# Design review: a minibinder against a DUF883 protein

A lone histidine is the only aromatic residue in this largely polar, helical site on a DUF883 domain-containing protein from Pseudomonadota.

Target sequence: MQDQQLKQRIATLEQAADDAKRACQNAGQVAQDLKECVTNLHSQASAAKHATEGQQSATQDSLRQDLLQLEETADRAMQACRSAGNVDPRLQQAIQRAHAEASSLKKELMQAA

Starting minibinder, 76 residues: SRIARRIAELDAEKQRINSELSRLHSELHRLEASGEGSPAEIARIPAEIRRLYREMLAAISEASRLRNELARLQAQ

Co-folded model of the target and the binder:
Amino acid sequence: MQDQQLKQRIATLEQAADDAKRACQNAGQVAQDLKECVTNLHSQASAAKHATEGQQSATQDSLRQDLLQLEETADRAMQACRSAGNVDPRLQQAIQRAHAEASSLKKELMQAA
Amino acid sequence: SRIARRIAELDAEKQRINSELSRLHSELHRLEASGEGSPAEIARIPAEIRRLYREMLAAISEASRLRNELARLQAQ
Repeated sequence: MQDQQLKQRIATLEQAADDAKRACQNAGQVAQDLKECVTNLHSQASAAKHATEGQQSATQDSLRQDLLQLEETADRAMQACRSAGNVDPRLQQAIQRAHAEASSLKKELMQAA
Repeated sequence: SRIARRIAELDAEKQRINSELSRLHSELHRLEASGEGSPAEIARIPAEIRRLYREMLAAISEASRLRNELARLQAQ
């Protein structure tokens, strides 16, 4: 995967995580563990995006590790949505997008290895 | 109750981990911007950050499990 495409894909992932955080903040009642998972997801996605934009380029191995953890965090957020029930559809959809993007990009980077 | 105390301990642990994550992200940014960090220092900080995210997810999961258990016991 070309470096510019990788940066764009991680930026798309970070946008989905940011959308989830904003949806979480705008929703009325959100379960504590769901809020914490979404906050953690956004922090990780922001860090991954920053790593692709810094003066020292992230290695593909470190990005694979970041994406594995992002996928796990998004999966936990989806589990929290299922457990809480009645979750705002915008929040659910943003989490699903973040998970899908992390999973897809992780698989592409693992295949390129 | 003992379950409620354990949940509070996990919440405190999550706060400590968040504080440490914030500190490590700031330190990494500073080292990258200044150029002062050795390659070993700059490599070590992301590994520590990843370890802390794993610990955070574990604490979130356990607190969620315990909150569900407490709710079940209180409904009886």

All structures and outcomes here are computed from predicted interfaces, and none is measured. Each candidate changes binder residues in the parent sequence, meaning the best design so far.

## The centre of the site and its flanks

With Tyr53 changed to Phe, predicted binding is greatly improved. On the binder's second helix, tyrosine rests against target Gln44, whereas phenylalanine also meets target Ser43 and Ala47. Losing the hydroxyl may let the ring settle more closely. Binder Ser64 also gains a hydrogen bond to target Arg76, and Phe53 enters the parent sequence.

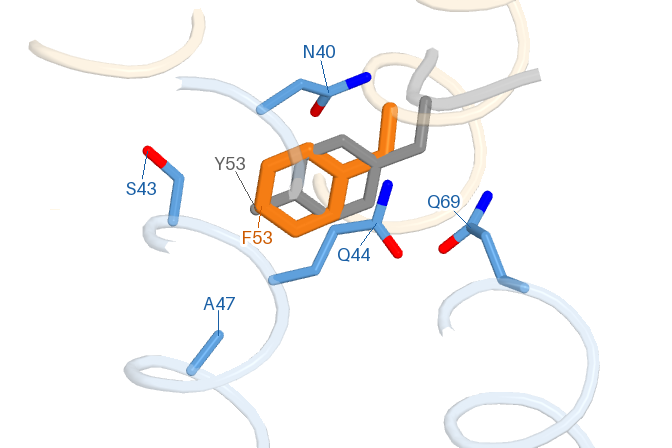
Tyr53 to Phe, with the old side chain gray, the new one orange, and target residues including Ser43, Gln44 and Ala47 blue. Dashes in these pictures mark polar contacts in a single prediction; only those that persist from model to model count as bonds in the text.

I'd call Phe53 to Ser with Leu57 to Thr a heavy loser for predicted binding. Both new residues hydrogen-bond to target Asn40, but the ring's contacts with target Ser43 and Ala47 go, as do leucine's with target Glu72, Thr73 and Arg76. The new bonds apparently cannot replace that packing, though neither change can be blamed alone.

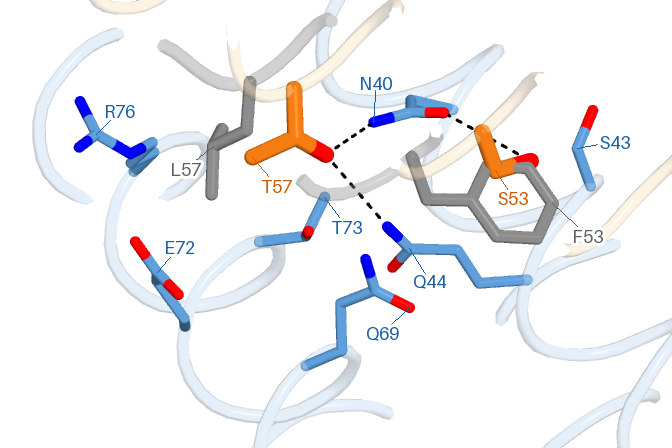
Phe53 to Ser and Leu57 to Thr, near target Asn40, Gln44 and Thr73.

The Phe53 to Trp form is predicted to perform far worse than the parent sequence. It has no reliable placement on the target, so crowding by the larger ring is only a guess.

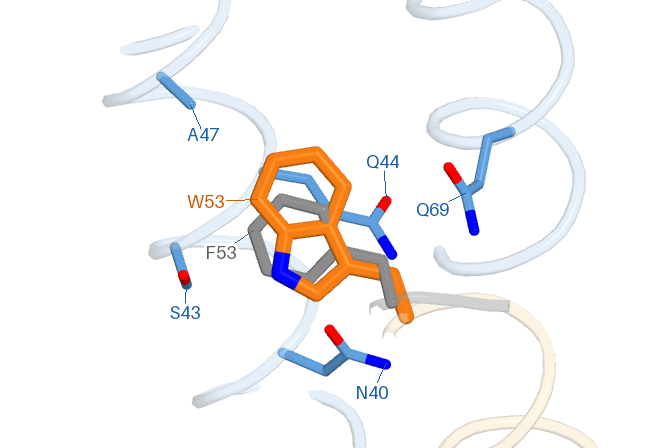
Phe53 to Trp, beside target Ser43, Gln44 and Ala47.

The Pro46 to Leu variant is modelled as the weaker binder. Neither residue touches the target consistently. Elsewhere, binder Leu28 gains contact with target His50 while binder Arg50 loses a backbone hydrogen bond with target Gln69, suggesting an indirect effect on how the helix sits.

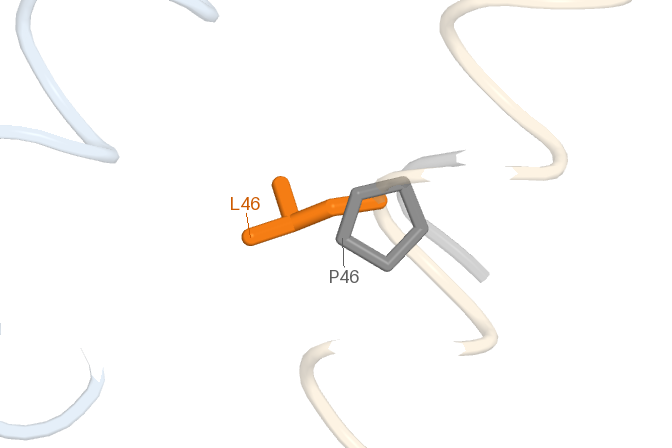
Pro46 to Leu, with no target residue near enough to draw.

Phe53 to Met is strongly unfavorable for predicted binding. A flexible chain replaces the ring that lies against target Ser43, Gln44 and Ala47, and the complex becomes too uncertain to interpret. Hydrophobicity alone seems insufficient here.

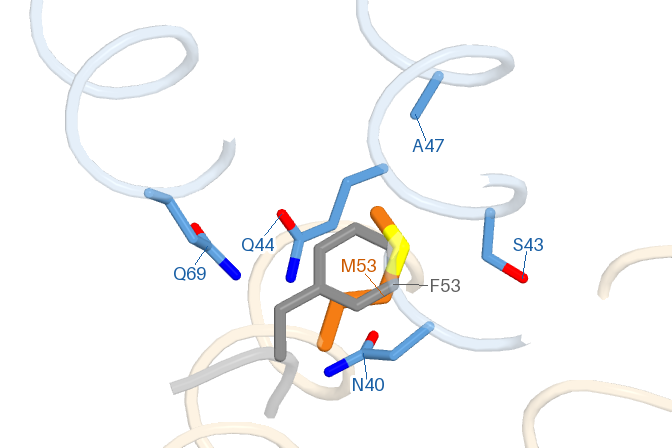
Phe53 to Met, near target Ser43, Gln44 and Ala47.

If Ile60 is changed to Thr, the binder is expected to bind much less strongly. Isoleucine leans on target Glu36, and the smaller, polar threonine may give up useful packing, but there is no dependable model of the complex to confirm this.

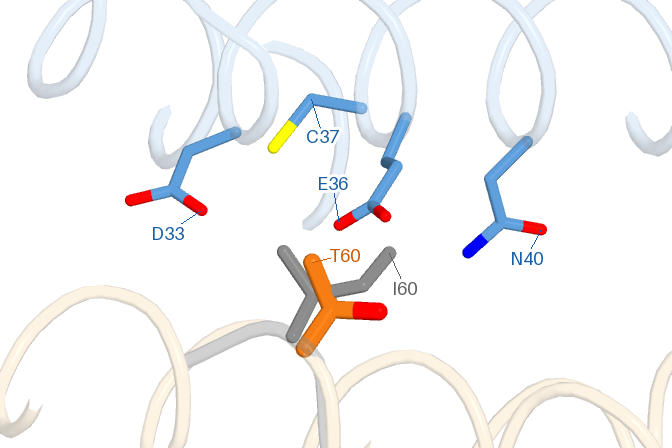
Ile60 to Thr, overlaid on the parent's pose, with target Asp33, Glu36, Cys37 and Asn40.

## The first helix and the face beside it

Under His25 to Phe, predicted binding is improved. Histidine, on the binder's first helix, only grazes target Ala47, while phenylalanine sits against it, plausibly because a nonpolar ring better suits alanine's methyl group. Binder Ile60 also reaches target Asp33. Phe25 joins Phe53 in the parent sequence.

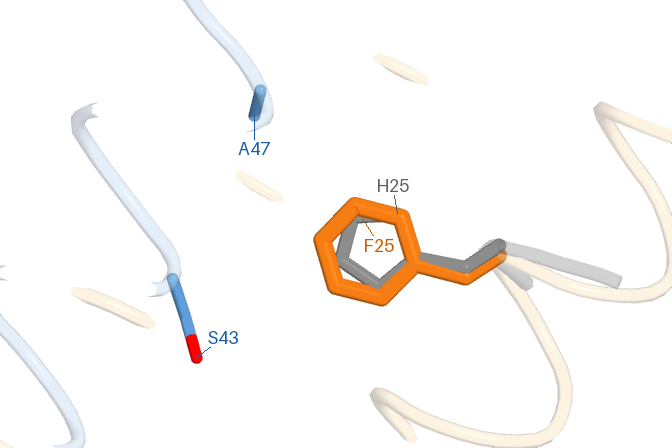
His25 to Phe, beside target Ser43 and Ala47.

I'd call Phe53 to Trp with Leu57 to Val a loser by a wide predicted margin. Tryptophan keeps target Gln44, Ala47 and Gln69 but loses Ser43. Valine merely brushes the target, giving up leucine's close fit against target Glu72, Thr73 and Arg76. Tryptophan alone is already costly in an earlier parent, so valine's share is unclear.

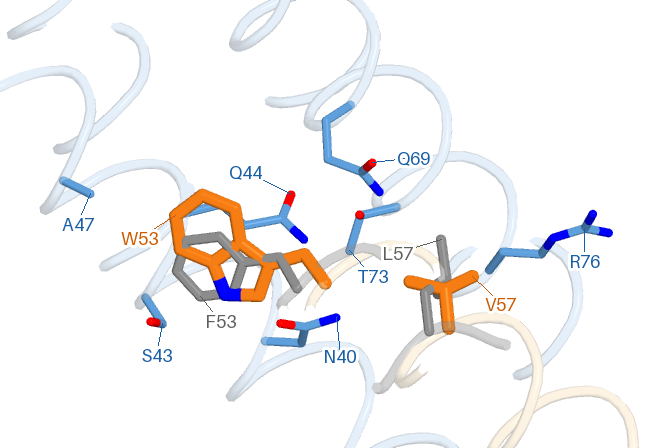
Phe53 to Trp and Leu57 to Val, near target Gln44, Gln69 and Thr73.

The Leu57 to Phe form performs worse than the parent sequence in the predictions. The ring retains target Glu72 and Thr73 but not Arg76, and binder Ile60 trades target Asp33 and Cys37 for Asn40. Despite a new salt bridge from binder Arg67 to target Asp33, leucine's shape seems the better fit.

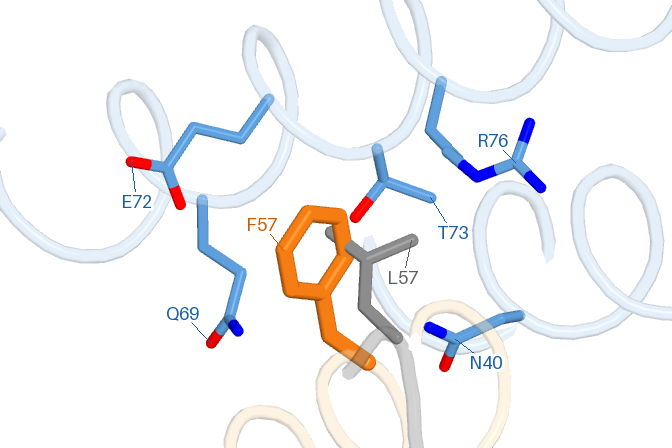
Leu57 to Phe, facing target Glu72, Thr73 and Arg76.

The Phe53 to Asn variant is predicted to be neither stronger nor weaker. Asparagine stays against target Ser43 and Gln44, gives up Ala47 and Gln69, and adds a hydrogen bond to Ser43 and a backbone one with Asn40. Polar bonding may offset the lost ring. The parent sequence keeps Phe53.

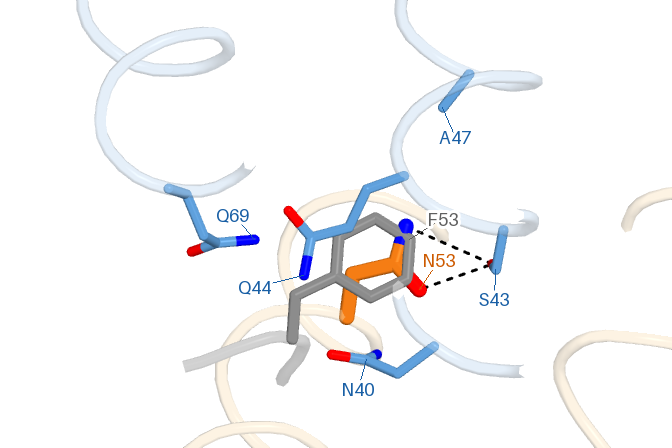
Phe53 to Asn, beside target Asn40, Ser43 and Gln44.

## The early turns of the second helix

Arg50 to Thr with Phe53 to Ile is computed to be highly unfavorable. The pair removes both the ring and the charge that forms a salt bridge with target Asp66. No trustworthy arrangement emerges, and the two effects cannot be separated.

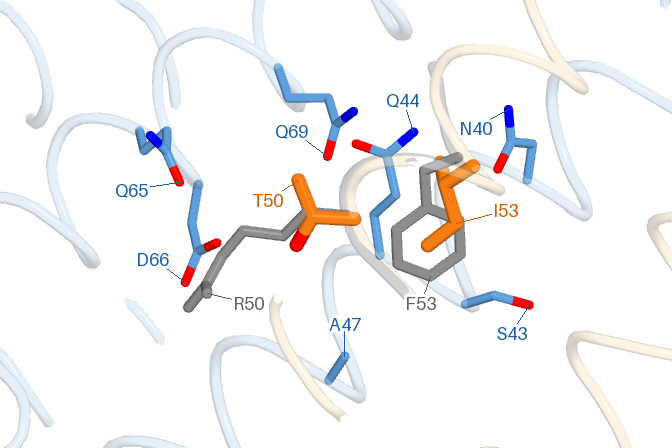
Arg50 to Thr and Phe53 to Ile, overlaid on the parent's pose, with target Gln44, Asp66 and Gln69.

If Pro46 is changed to Leu with Phe25 now present, the binder is expected to bind less strongly. This time leucine reaches target Ala51, where proline has no lasting contact. However, binder Arg50 again loses its backbone bond with target Gln69, and binder Ile60 and Ser64 lose packing against target Asp33, which may outweigh the gain.

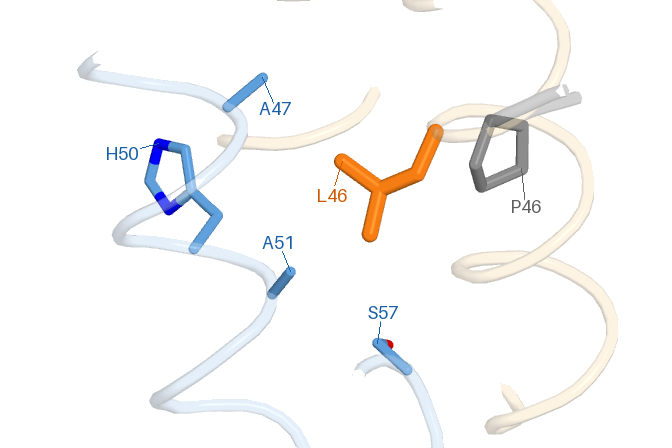
Pro46 to Leu, near target Ala47, His50 and Ala51.

Under Pro46 to Leu together with Phe53 to Asn, predicted binding is improved. The binder shifts: Leu46 now lies against target His50 and Ala51, Asn53 hydrogen-bonds to target Ser43, and binder Phe25 gains target Ser43 and Ser46. In this same parent, leucine alone hurts and asparagine alone is neutral, so the benefit belongs to the pair. Perhaps the smaller residue at 53 lets the helix move to seat the leucine. Both changes are carried forward.

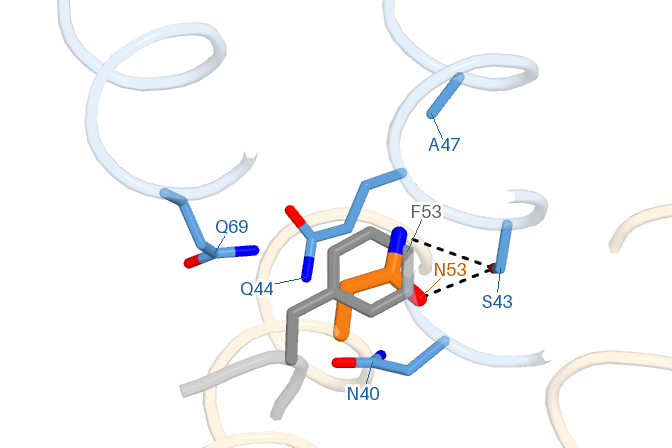
The Phe53 to Asn part of the pair, with target Asn40, Ser43 and Gln44.

## The charged patches and the rim

I'd call Lys14 to Asn neutral for predicted binding. On the first helix, lysine's salt bridge and packing with target Glu36 give way to a hydrogen bond, which appears to serve about as well. The parent sequence keeps Lys14.

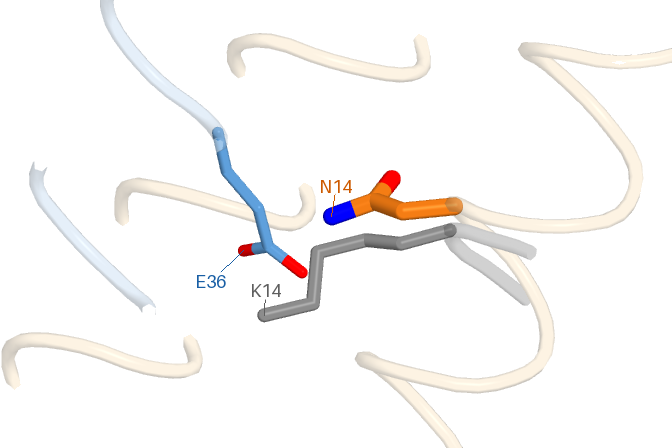
Lys14 to Asn, opposite target Glu36.

The form combining Asn53 to Tyr and Leu57 to Glu is predicted to perform worse than the parent sequence. Tyrosine hydrogen-bonds to target Asp66 but loses the bond to target Ser43. Glutamate forms a salt bridge with target Arg76 yet sits close to target Glu72, which leucine simply rests against. Charge repulsion may contribute, as may tyrosine's return.

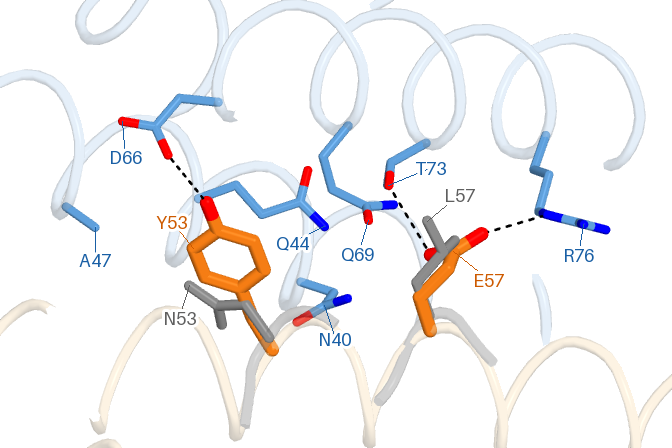
Asn53 to Tyr and Leu57 to Glu, near target Asp66, Thr73 and Arg76.

The Leu46 to Tyr variant is modelled as much the weaker binder. Tyrosine retains leucine's contacts with target His50 and Ala51, hydrogen-bonds to their backbone and reaches target Ser57. These contacts do not explain the loss.

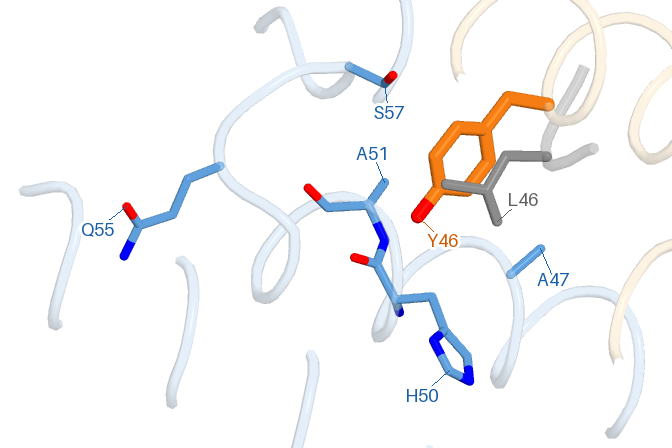
Leu46 to Tyr, beside target His50, Ala51 and Ser57.

Ile42 to Met has essentially no effect on predicted binding. Isoleucine only skims Gln55 in a target loop, and methionine finds no consistent partner, as might be expected at the rim. The change is not kept.

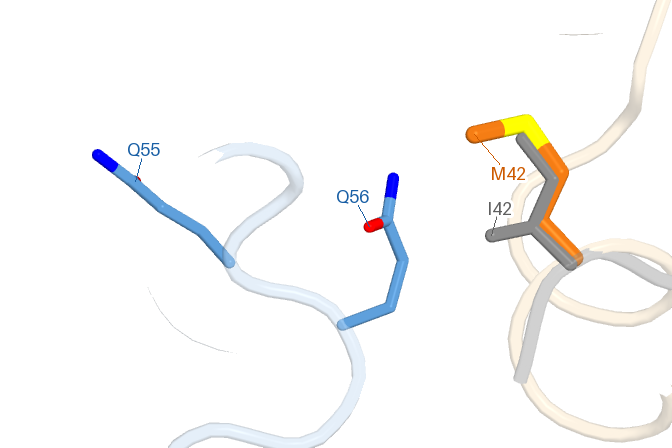
Ile42 to Met, near target Gln55 and Gln56.

## The whole interface

The best design carries His25 to Phe, Pro46 to Leu and Tyr53 to Asn. It is predicted to bind far better than the start, and its interface is modelled with confidence.

Final sequence: SRIARRIAELDAEKQRINSELSRLFSELHRLEASGEGSPAEIARILAEIRRLNREMLAAISEASRLRNELARLQAQ

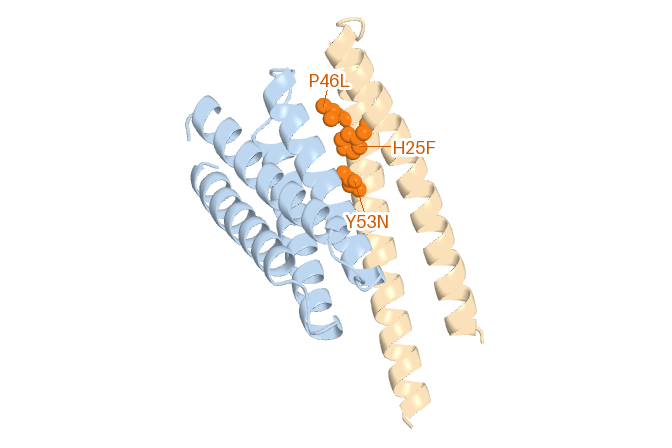
The final complex, with the target pale blue, the binder pale orange and side chains that differ from the start as orange spheres.

The predictions favor nonpolar binder side chains spread along this polar site: Phe25 against target Ser43 and Ser46, Leu57 against target Gln69, Glu72 and Thr73, and Ile60 against target Glu36, Cys37 and Asn40. Binder position 53 takes either Phe or Asn, both of which fit against target Ser43 and Gln44. Binder Leu46, beside target His50 and Ala51, helps only in company with Asn53.

The best design also keeps a salt bridge from binder Arg50 to target Asp66 and a hydrogen bond from binder Ser61 to target Arg76, though neither is tested alone. Binder positions 14 and 42 each tolerate the one change tried.

In the binder, the predictions disfavor Trp, Met or Tyr at 53, Tyr at 46, Phe at 57 and Thr at 60. Smaller or acidic residues at 57 also look risky, on the evidence of paired changes only. Extra hydrogen bonds alone are a poor guide to predicted binding at this site.